Side-chain changes in an antibody Fv modelled against a DUF3168 protein

The target, a DUF3168 domain-containing protein from Accumulibacter sp.: MIAAIIARLLAEVPAFKLVAGAAGFQRATENNPPATPAAYVFTVDEAGDTDTDLDDGEGQLVRVTLAIVLVVRNVADATGEAAETDMDALRGQVRAALLGWSIDPEHELLARRQSTLAAFRDGHMWWQETWTTAYYDEGA

The starting Fv: VH: QVQLTESGPGLVAPSQSLSITCTVSGFSLTIYSIHWVRQPPGKGLEWLVVILRGGQTHYNSALKSRLSISKDNSKSQVFLKMNSLQTDDTAMYYCARIGRRDYWGQGTTLTVSS VL: DIELTQSPATLSVTPGDSVSLSCRASQSIVSYLHWYQQKSHESPRLLIKYASELQSGIPSRFSGSGSGTDFTLSINSVETEDFGMYFCQQAFGNKVTFGGGTKLEIK

A model of the two together, with the target as the first chain:
């Protein structure tokens, strides 16, 4: 799942210098991204959504909440206006790549649930988006 | 027991329209996507379309202008329509639930001939 | 749409031989590549999902490998029931594509 979203963003959003997963995000929070614009994609939550009307009785709908964290470098601009413009363009490209797209036909279309400014710090603007999908887990 | 069964007209004249029904049992169309795939005689498989559990559709780009898909969840039926048939549309037409486990119908033959 | 190129088009072998079938994607599909077998007058049968996941009831002589754009189906010690057509299928993103197929036939 995460690798598929990373591959999609790399293919559809050429502005990114880096797209990585949870381990890359952890390092970026400690040491800033090694390159920008960057995206970090990771699972925040998985919730089983038991559906009692299933005909075969063996499976569970799993709802997945994903984080997509975007980082641009905030160059020496006291207002942050240049970083905001770059981030707005980048968010638009991410939405064009992911909205109405599914990882495969077994997954629900990706949907953006929340998009918010996370931080300005150390010359970087951080933006966090929450996206959802779901799939049917048949078990073994 | 999961089953998919295709039913269609068998023989159709050129320029006419095709309507094929996939009837499913043993599972809900509110949970699983359904695909249509065709296979011309002696040739490979060609994916046509999917209808997702929520009703969203994605089409093979080469055929999109001639295809439409719909479903009736309460009747457990998926409907494929193809317009402007030509002789090279002659094929076996399958409906399938493609997923962690695959389930395919036996297929229904369409012949497009004068 | 993503294209899949299968090679060779035909493989002629003797039972007991080991073979490899190739599938190449026009862009990265990560590991969203699946393998099907089709015998004459039958619906396709799923062998391998996600490049390497052998399906329940499929003999262990079948295996799959690869990621990104290059994928391989291997059959160790071909048996007489293995002759037929083999298709790769990608299901990365919204749409599905099948390869043109490889015919495995007796030499």
């Amino acid at each position: 799942m995460i690798a598929a979203i990373i591959a999609r963003l790399l293919a559809e959003v050429p502005a990114f210098k880096l797209v990585a997963g949870a381990a890359g995000f952890q390092r970026a929070t400690e040491n800033n991204p090694p390159a920008t614009p960057a995206a970090y994609v990771f699972t925040v939550d998985e919730a089983g959504d038991t559906d009692t009307d299933l005909d075969d009785g063996e499976g569970q709908l799993v709802r997945v909440t994903l984080a997509i964290v975007l980082v641009v470098r905030n160059v020496a601009d006291a207002t942050g206006e240049a970083a905001e413009t770059d981030m707005d363009a980048l968010r638009g490209q991410v939405r064009a790549a992911l909205l109405g797209w599914s990882i495969d036909p077994e997954h629900e279309l990706l949907a953006r649930r929340q998009s918010t400014l996370a931080a300005f710090r150390d010359g970087h603007m951080w933006w966090q988006e929450t996206w959802t999908t779901a799939y049917y887990d048949e078990g073994a | 027991q999961v089953q998919l069964t295709e039913s269609g007209p068998g023989l159709v004249a050129p320029s006419q329209s095709l309507s094929i029904t996939c009837t499913v049992s043993g599972f809900s169309l509110t949970i699983y996507s359904i695909h249509w795939v065709r296979q011309p005689p002696g040739k490979g498989l060609e994916w046509l379309v999917v209808i997702l559990r929520g009703g969203q559709t994605h089409y093979n780009s080469a055929l999109k202008s001639r295809l439409s898909i719909s479903k009736d969840n309460s009747k457990s039926q998926v409907f494929l329509k193809m317009n402007s048939l030509q002789t090279d549309d002659t094929a076996m037409y399958y409906c399938a639930r493609i997923g962690r486990r695959d389930y395919w119908g036996q297929g229904t033959t369409l012949t497009v001939s004068s | 749409d993503i294209e899949l190129t299968q090679s060779p088009a035909t493989l002629s072998v003797t039972p007991g031989d080991s073979v490899s079938l190739s599938c190449r994607a026009s862009q990265s599909i990560v590991s969203y590549l699946h393998w099907y077998q089709q015998k004459s007058h039958e619906s396709p049968r799923l062998l391998i999902k996600y490049a390497s996941e052998l399906q329940s009831g499929i003999p262990s002589r079948f295996s799959g490998s690869g990621s990104g754009t290059d994928f391989t189906l291997s059959i160790n010690s071909v048996e007489t029931e293995d002759f037929g057509m083999y298709f790769c299928q990608q299901a990365f993103g919204n749409k599905v594509t099948f390869g043109g197929g490889t015919k495995l036939e007796i030499k």

Heavy and light chain residues carry the prefixes H: and L:, while unprefixed residues are the target's. Numbering runs sequentially along each chain. All structures and effects on binding here are computational judgements of a predicted interface, not measurements.

The site centres on the target's G100–L109 loop, flanked by a helix bearing A3 and A4 and by a patch around D55, Y136 and E138. The light chain meets the helix and the start of the loop, while the heavy chain covers the rest. Each mutant is built on and compared with the baseline, the best design so far.

1. H:I31R is predicted to be neutral. In CDR-H1, isoleucine packs against L54 and Y136. Arginine gives up L54, hydrogen bonds to Y136 and forms salt bridges with D55 and D56. The charges match, but exposed ion pairs compete with water and may only repay the lost hydrophobic contact. The starting design remains the baseline.

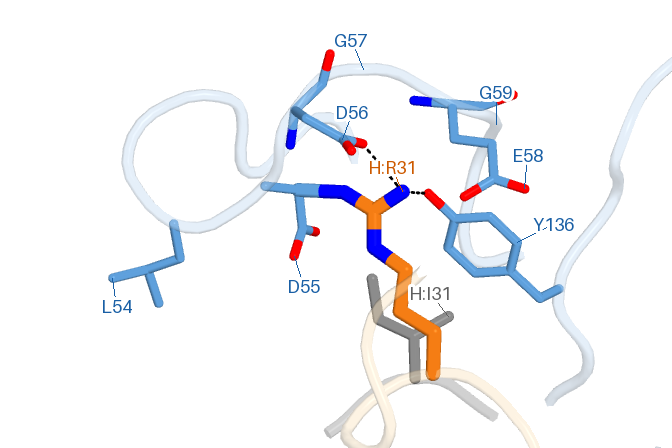
H:I31R near L54, D55, D56 and Y136, with the old side chain gray, the new one orange and target residues blue. These views use one predicted model apiece and draw its polar contacts as dashes; only those that persist from model to model count as bonds in the text.

2. L:Y32L+L:G93E ranks far lower and is dropped. In the baseline, the CDR-L1 tyrosine lies against A4, I103 and D104, and the CDR-L3 glycine makes a backbone-to-backbone hydrogen bond with I103. The mutant cannot be placed reliably on the target, so its contacts are unknown. Losing the ring or crowding the backbone pairing could each be responsible.

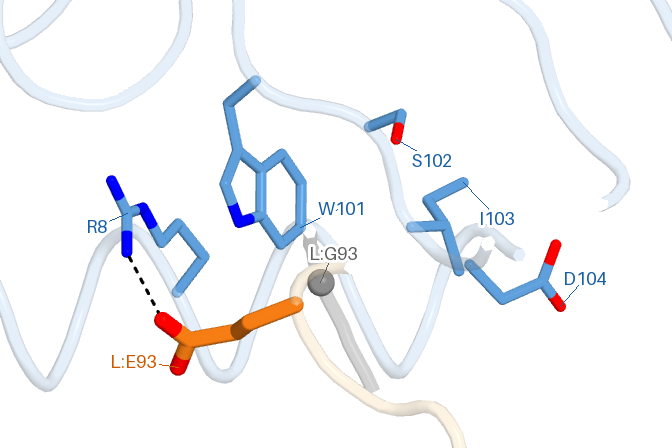
L:G93E with the target's R8 and W101–D104.

3. H:V50T leaves predicted affinity about the same. The CDR-H2 valine only grazes P105, and the similarly shaped but more polar threonine makes no consistent contact. Little seems to be at stake here, and valine stays.

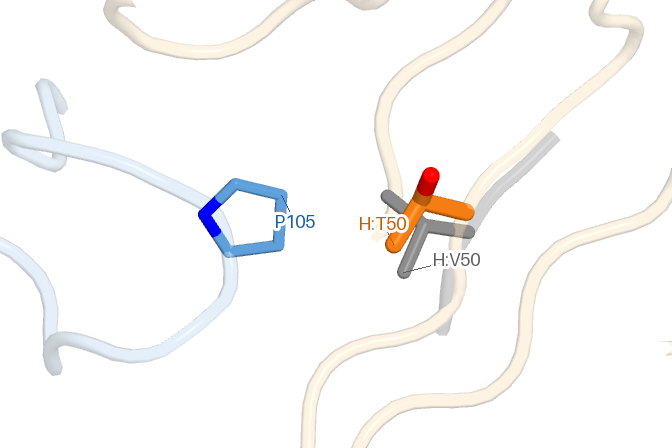
H:V50T beside P105.

4. With H:Y32R+H:L52R, the modelled interaction gets stronger. H:R32 still packs on Y136 and E138, and replaces tyrosine's hydrogen bond to E138 with salt bridges to D55 and E138. In CDR-H2, H:R52 keeps leucine's contacts with P105 and L109 while adding hydrogen bonds to S102 and the backbone of P105 and H107. Arginine's long stem can pack while its tip donates hydrogen bonds, which may suit this loop. Nearby, H:R100 and H:R101 reach E138, H:I31 leaves Y136, and H:R53 comes close to the like-charged R63. The two changes share the credit and enter the baseline together.

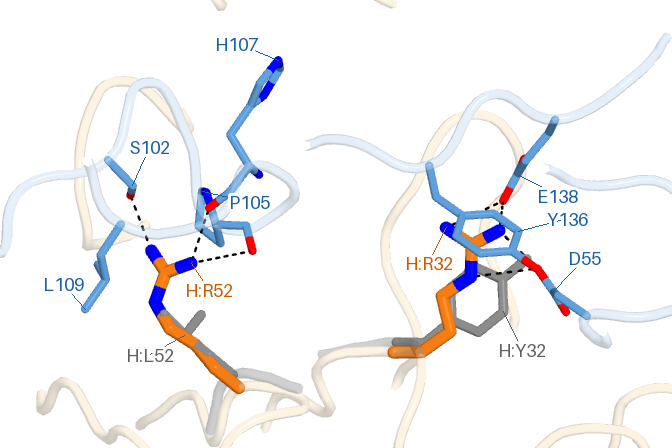
H:Y32R+H:L52R with D55, S102, P105, H107, L109, Y136 and E138.

5. H:R101K ranks level with the baseline. This CDR-H3 residue hydrogen bonds to E138 through its own backbone, which lysine does equally, likely explaining the tie. H:I31 regains Y136, but the change is not kept.

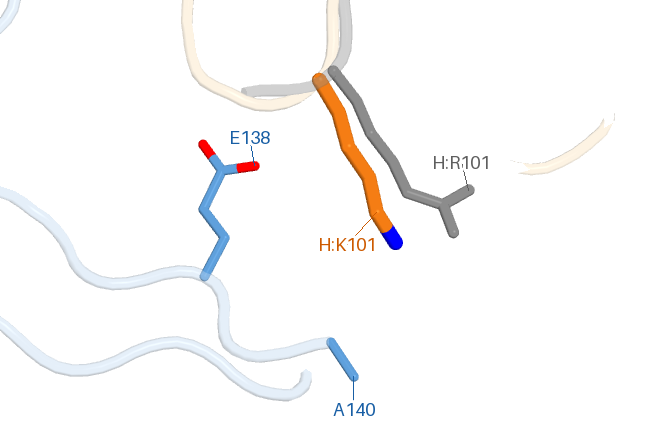
H:R101K near E138 and A140.

6. Predicted affinity increases with L:A91S. Alanine and serine both merely brush I103, D104 and P105 from CDR-L3, although H:I31 returns to Y136. That also happened in the previous mutant without benefit, so the contacts do not explain the gain. Serine joins the baseline.

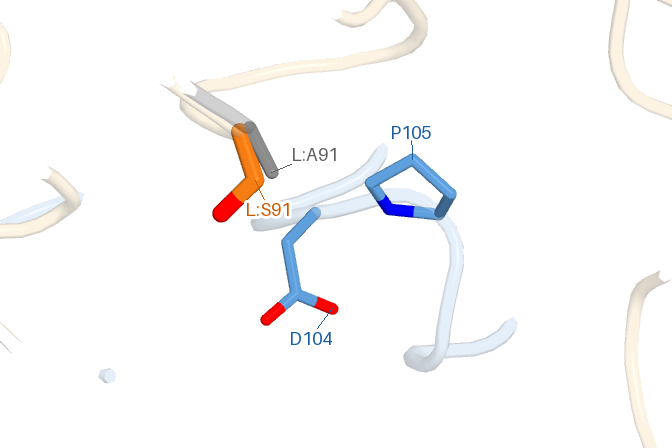
L:A91S beside D104 and P105.

7. H:F27Y+L:N94F is predicted to be deleterious. H:F27 rests on D56, a contact that tyrosine fails to hold. In CDR-L3, L:N94 hydrogen bonds to the backbone of G100 and S102 and to the S102 side chain. Phenylalanine packs against W101 and S102 but cannot make these bonds, a plausible cost, though the heavy chain change may contribute. H:R52 also loses its bond to P105. Neither change is retained.

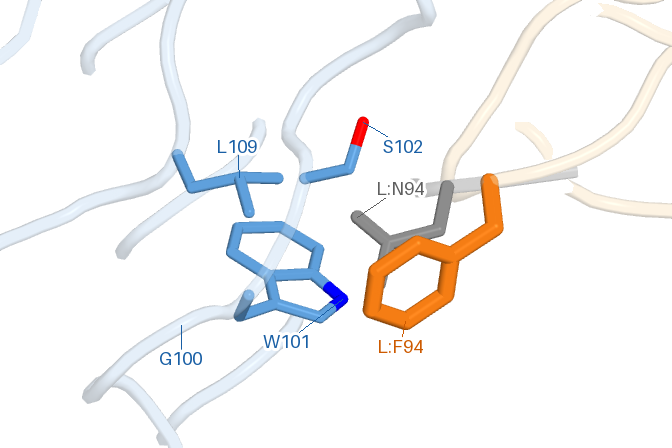
L:N94F with G100, W101, S102 and L109.

8. The modelled interaction gets much weaker with H:G99R+L:F92A. In CDR-H3, arginine packs against E106, which glycine only skims. In CDR-L3, alanine gives up the phenylalanine ring's contacts with A4 and W101 and just brushes I103. Removing that hydrophobic bridge between helix and loop is the likelier cause, but the pair does not isolate it. The baseline stands.

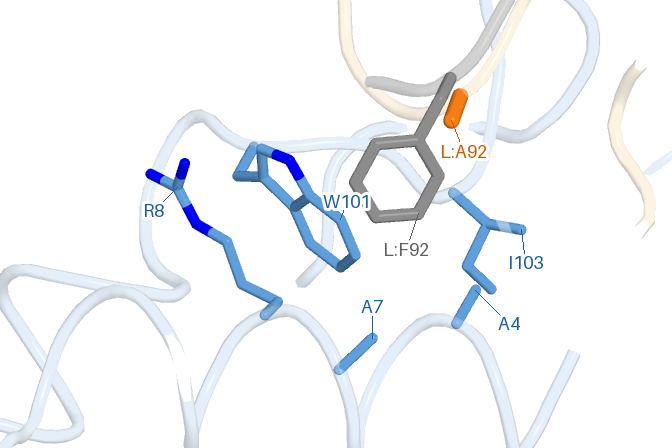
L:F92A with A4, A7, R8, W101 and I103.

9. H:I31R, now on the updated baseline, has no clear effect on the ranking. Arginine keeps Y136 and trades packing on L54 for a salt bridge with D56, while H:R32 picks up E58. Once more, extra charge pairing at this acidic patch appears to offer no net advantage, and isoleucine stays.

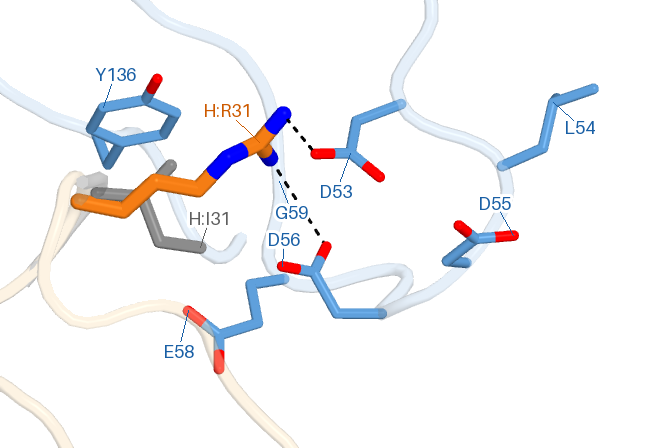
H:I31R near L54, D56, E58 and Y136.

10. H:H58F is predicted to be neutral. In CDR-H2, phenylalanine packs on L109, which histidine scarcely reaches. The hydrophobic pairing is sensible, but L109 already has H:R52 and H:Q56 against it, perhaps leaving little to gain. The change is not adopted.

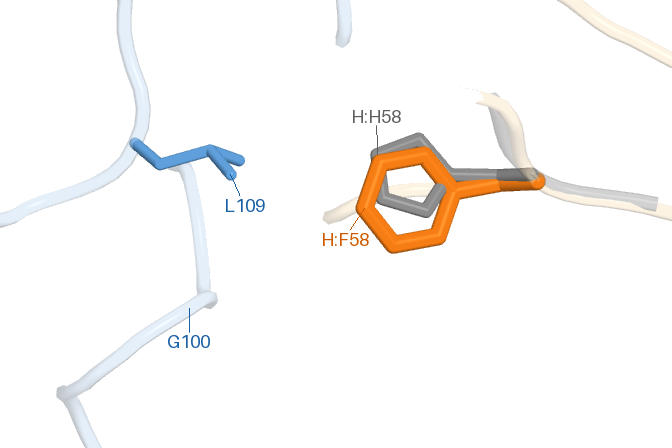
H:H58F near G100 and L109.

11. Predicted affinity decreases sharply with H:F27M+L:F92G. Methionine retains only a faint contact with D56, glycine abandons A4 and W101, and H:R52 loses its bond to P105. Two mutants with different partner changes have now removed the L:F92 ring and fallen far, strengthening the inference that it matters. Both changes are discarded.

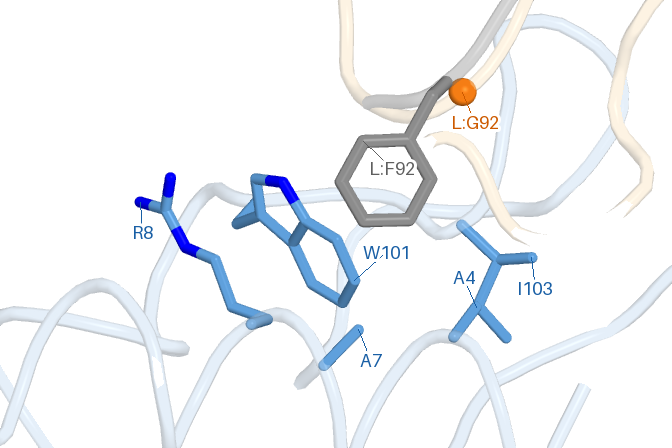
L:F92G with A4, A7, R8, W101 and I103.

12. H:R32S+H:G54L ranks higher. Serine gives up arginine's packing on Y136 and salt bridge with E138, and only grazes E106. In CDR-H2, leucine packs against E108 where glycine had no stable contact. H:R101 now packs on E138 and bonds to its backbone, H:R53 no longer sits near R63, and H:R52 loses its bond to P105. The new packing and reduced repulsion may outweigh the losses, though the two changes cannot be separated. Arginine at H:32 is evidently dispensable in this setting, and the pair becomes the baseline.

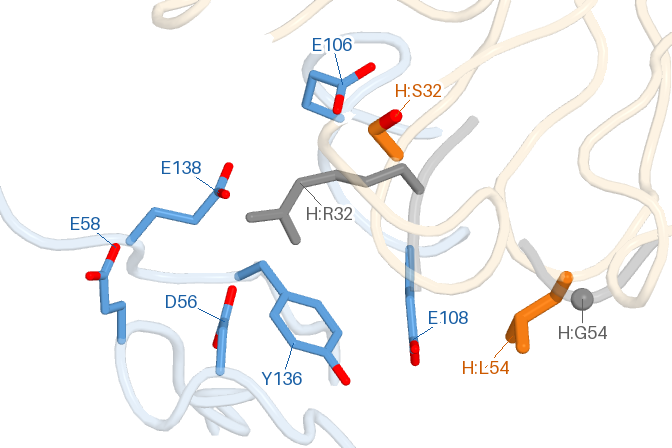
H:R32S+H:G54L with E106, E108, Y136 and E138.

13. The modelled interaction gets weaker with H:T30P+H:R97M. Neither threonine nor proline at H:30 holds a target contact. In CDR-H3, uncharged methionine loses the salt bridge from H:R97 to E138, and H:R101 loses its bond to the E138 backbone. Weaker anchoring of E138 is a reasonable explanation, although proline could also disturb CDR-H1. The mutant is set aside.

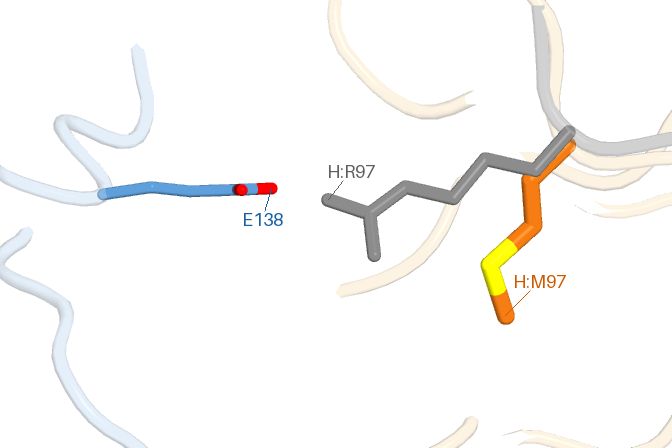
H:R97M beside E138.

14. L:N94R is predicted to be strongly deleterious. Arginine still packs on W101, but loses asparagine's hydrogen bonds to G100 and S102 and brings a positive charge near R8. H:R101 also loses its packing and its bond to the backbone of E138. This single change isolates the position. Since phenylalanine lost the same bonds, the compact amide seems to be what fits, with repulsion a possible further penalty here. Asparagine stays.

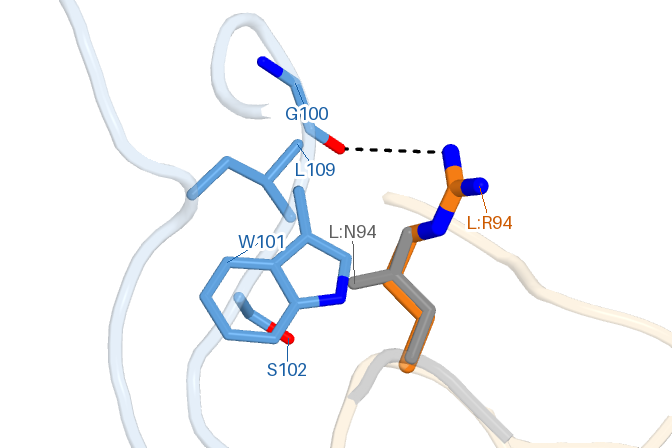
L:N94R with G100, W101, S102 and L109.

15. Predicted affinity decreases steeply with H:H35R+L:G93T. The baseline has the CDR-H1 histidine against P105 and the glycine paired with the I103 backbone. No dependable arrangement emerges for the mutant, so the contacts cannot say which change is at fault. Either larger side chain might crowd the target loop, and neither is kept.

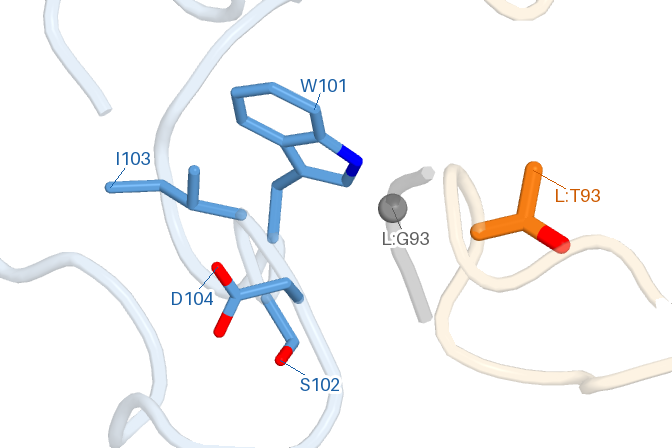
L:G93T with W101, S102, I103 and D104.

16. H:I98L+L:G93R ranks much lower. In CDR-H3, leucine skims E106 just as isoleucine does. L:R93 preserves the backbone bond with I103 and adds contacts with W101 and S102, but approaches the like-charged R8. Across the interface, H:R52 and H:Q56 lose L109, despite a few new contacts elsewhere. Acidic, neutral and basic replacements for L:G93 have all fared badly, suggesting a need for glycine's size or flexibility, though each came with a second change. The baseline is unchanged.

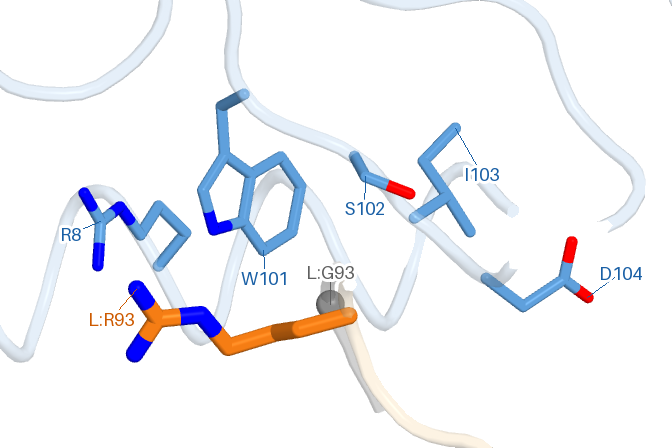
L:G93R with R8 and W101–D104.

17. L:S28T makes no appreciable difference to predicted affinity. In CDR-L1, serine has no lasting target contact and threonine only brushes A7, probably too marginally to matter. Serine stays.

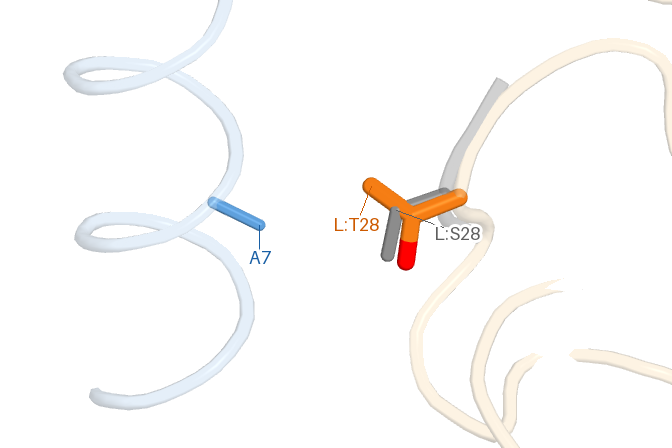
L:S28T near A7.

The best design is the baseline set by mutant 12, which carries H:Y32S+H:L52R+H:G54L+L:A91S. It ranks far higher than the start, with a confidently predicted interface.

Its sequence: VH: QVQLTESGPGLVAPSQSLSITCTVSGFSLTISSIHWVRQPPGKGLEWLVVIRRLGQTHYNSALKSRLSISKDNSKSQVFLKMNSLQTDDTAMYYCARIGRRDYWGQGTTLTVSS VL: DIELTQSPATLSVTPGDSVSLSCRASQSIVSYLHWYQQKSHESPRLLIKYASELQSGIPSRFSGSGSGTDFTLSINSVETEDFGMYFCQQSFGNKVTFGGGTKLEIK

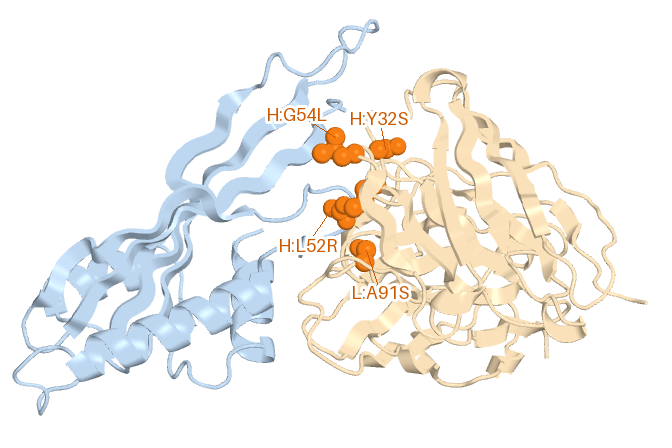
The final complex, with the target pale blue, the binder pale orange and side chains that differ from the start as orange spheres.

The predictions favor a close fit between CDR-L3 and the start of the target loop: an aromatic ring at L:92 against A4 and W101, glycine at L:93 pairing with I103, and asparagine at L:94 bonding to G100 and S102. Only L:94 was tested alone among these. Serine is preferred to alanine at L:91, for unclear reasons. L:Y32 against A4 and D104 also looks worth keeping.

On the heavy chain, they favor H:S33 bonding to P105 and E106, H:H35 against P105, and arginine at H:52 to both pack on the loop and hydrogen bond to it. E108 is met by a salt bridge from H:R53 and packing from H:L54, and E138 by the positive charge of H:R97. Support for these comes from paired changes or modelled contacts alone.

The changes to avoid, by these predictions, are those that strip the L:92 ring, add a side chain at L:93, break the L:94 hydrogen bonds or put positive charge near R8. Extra salt bridges to D55 and D56, and small adjustments at the rim, are expected to add little.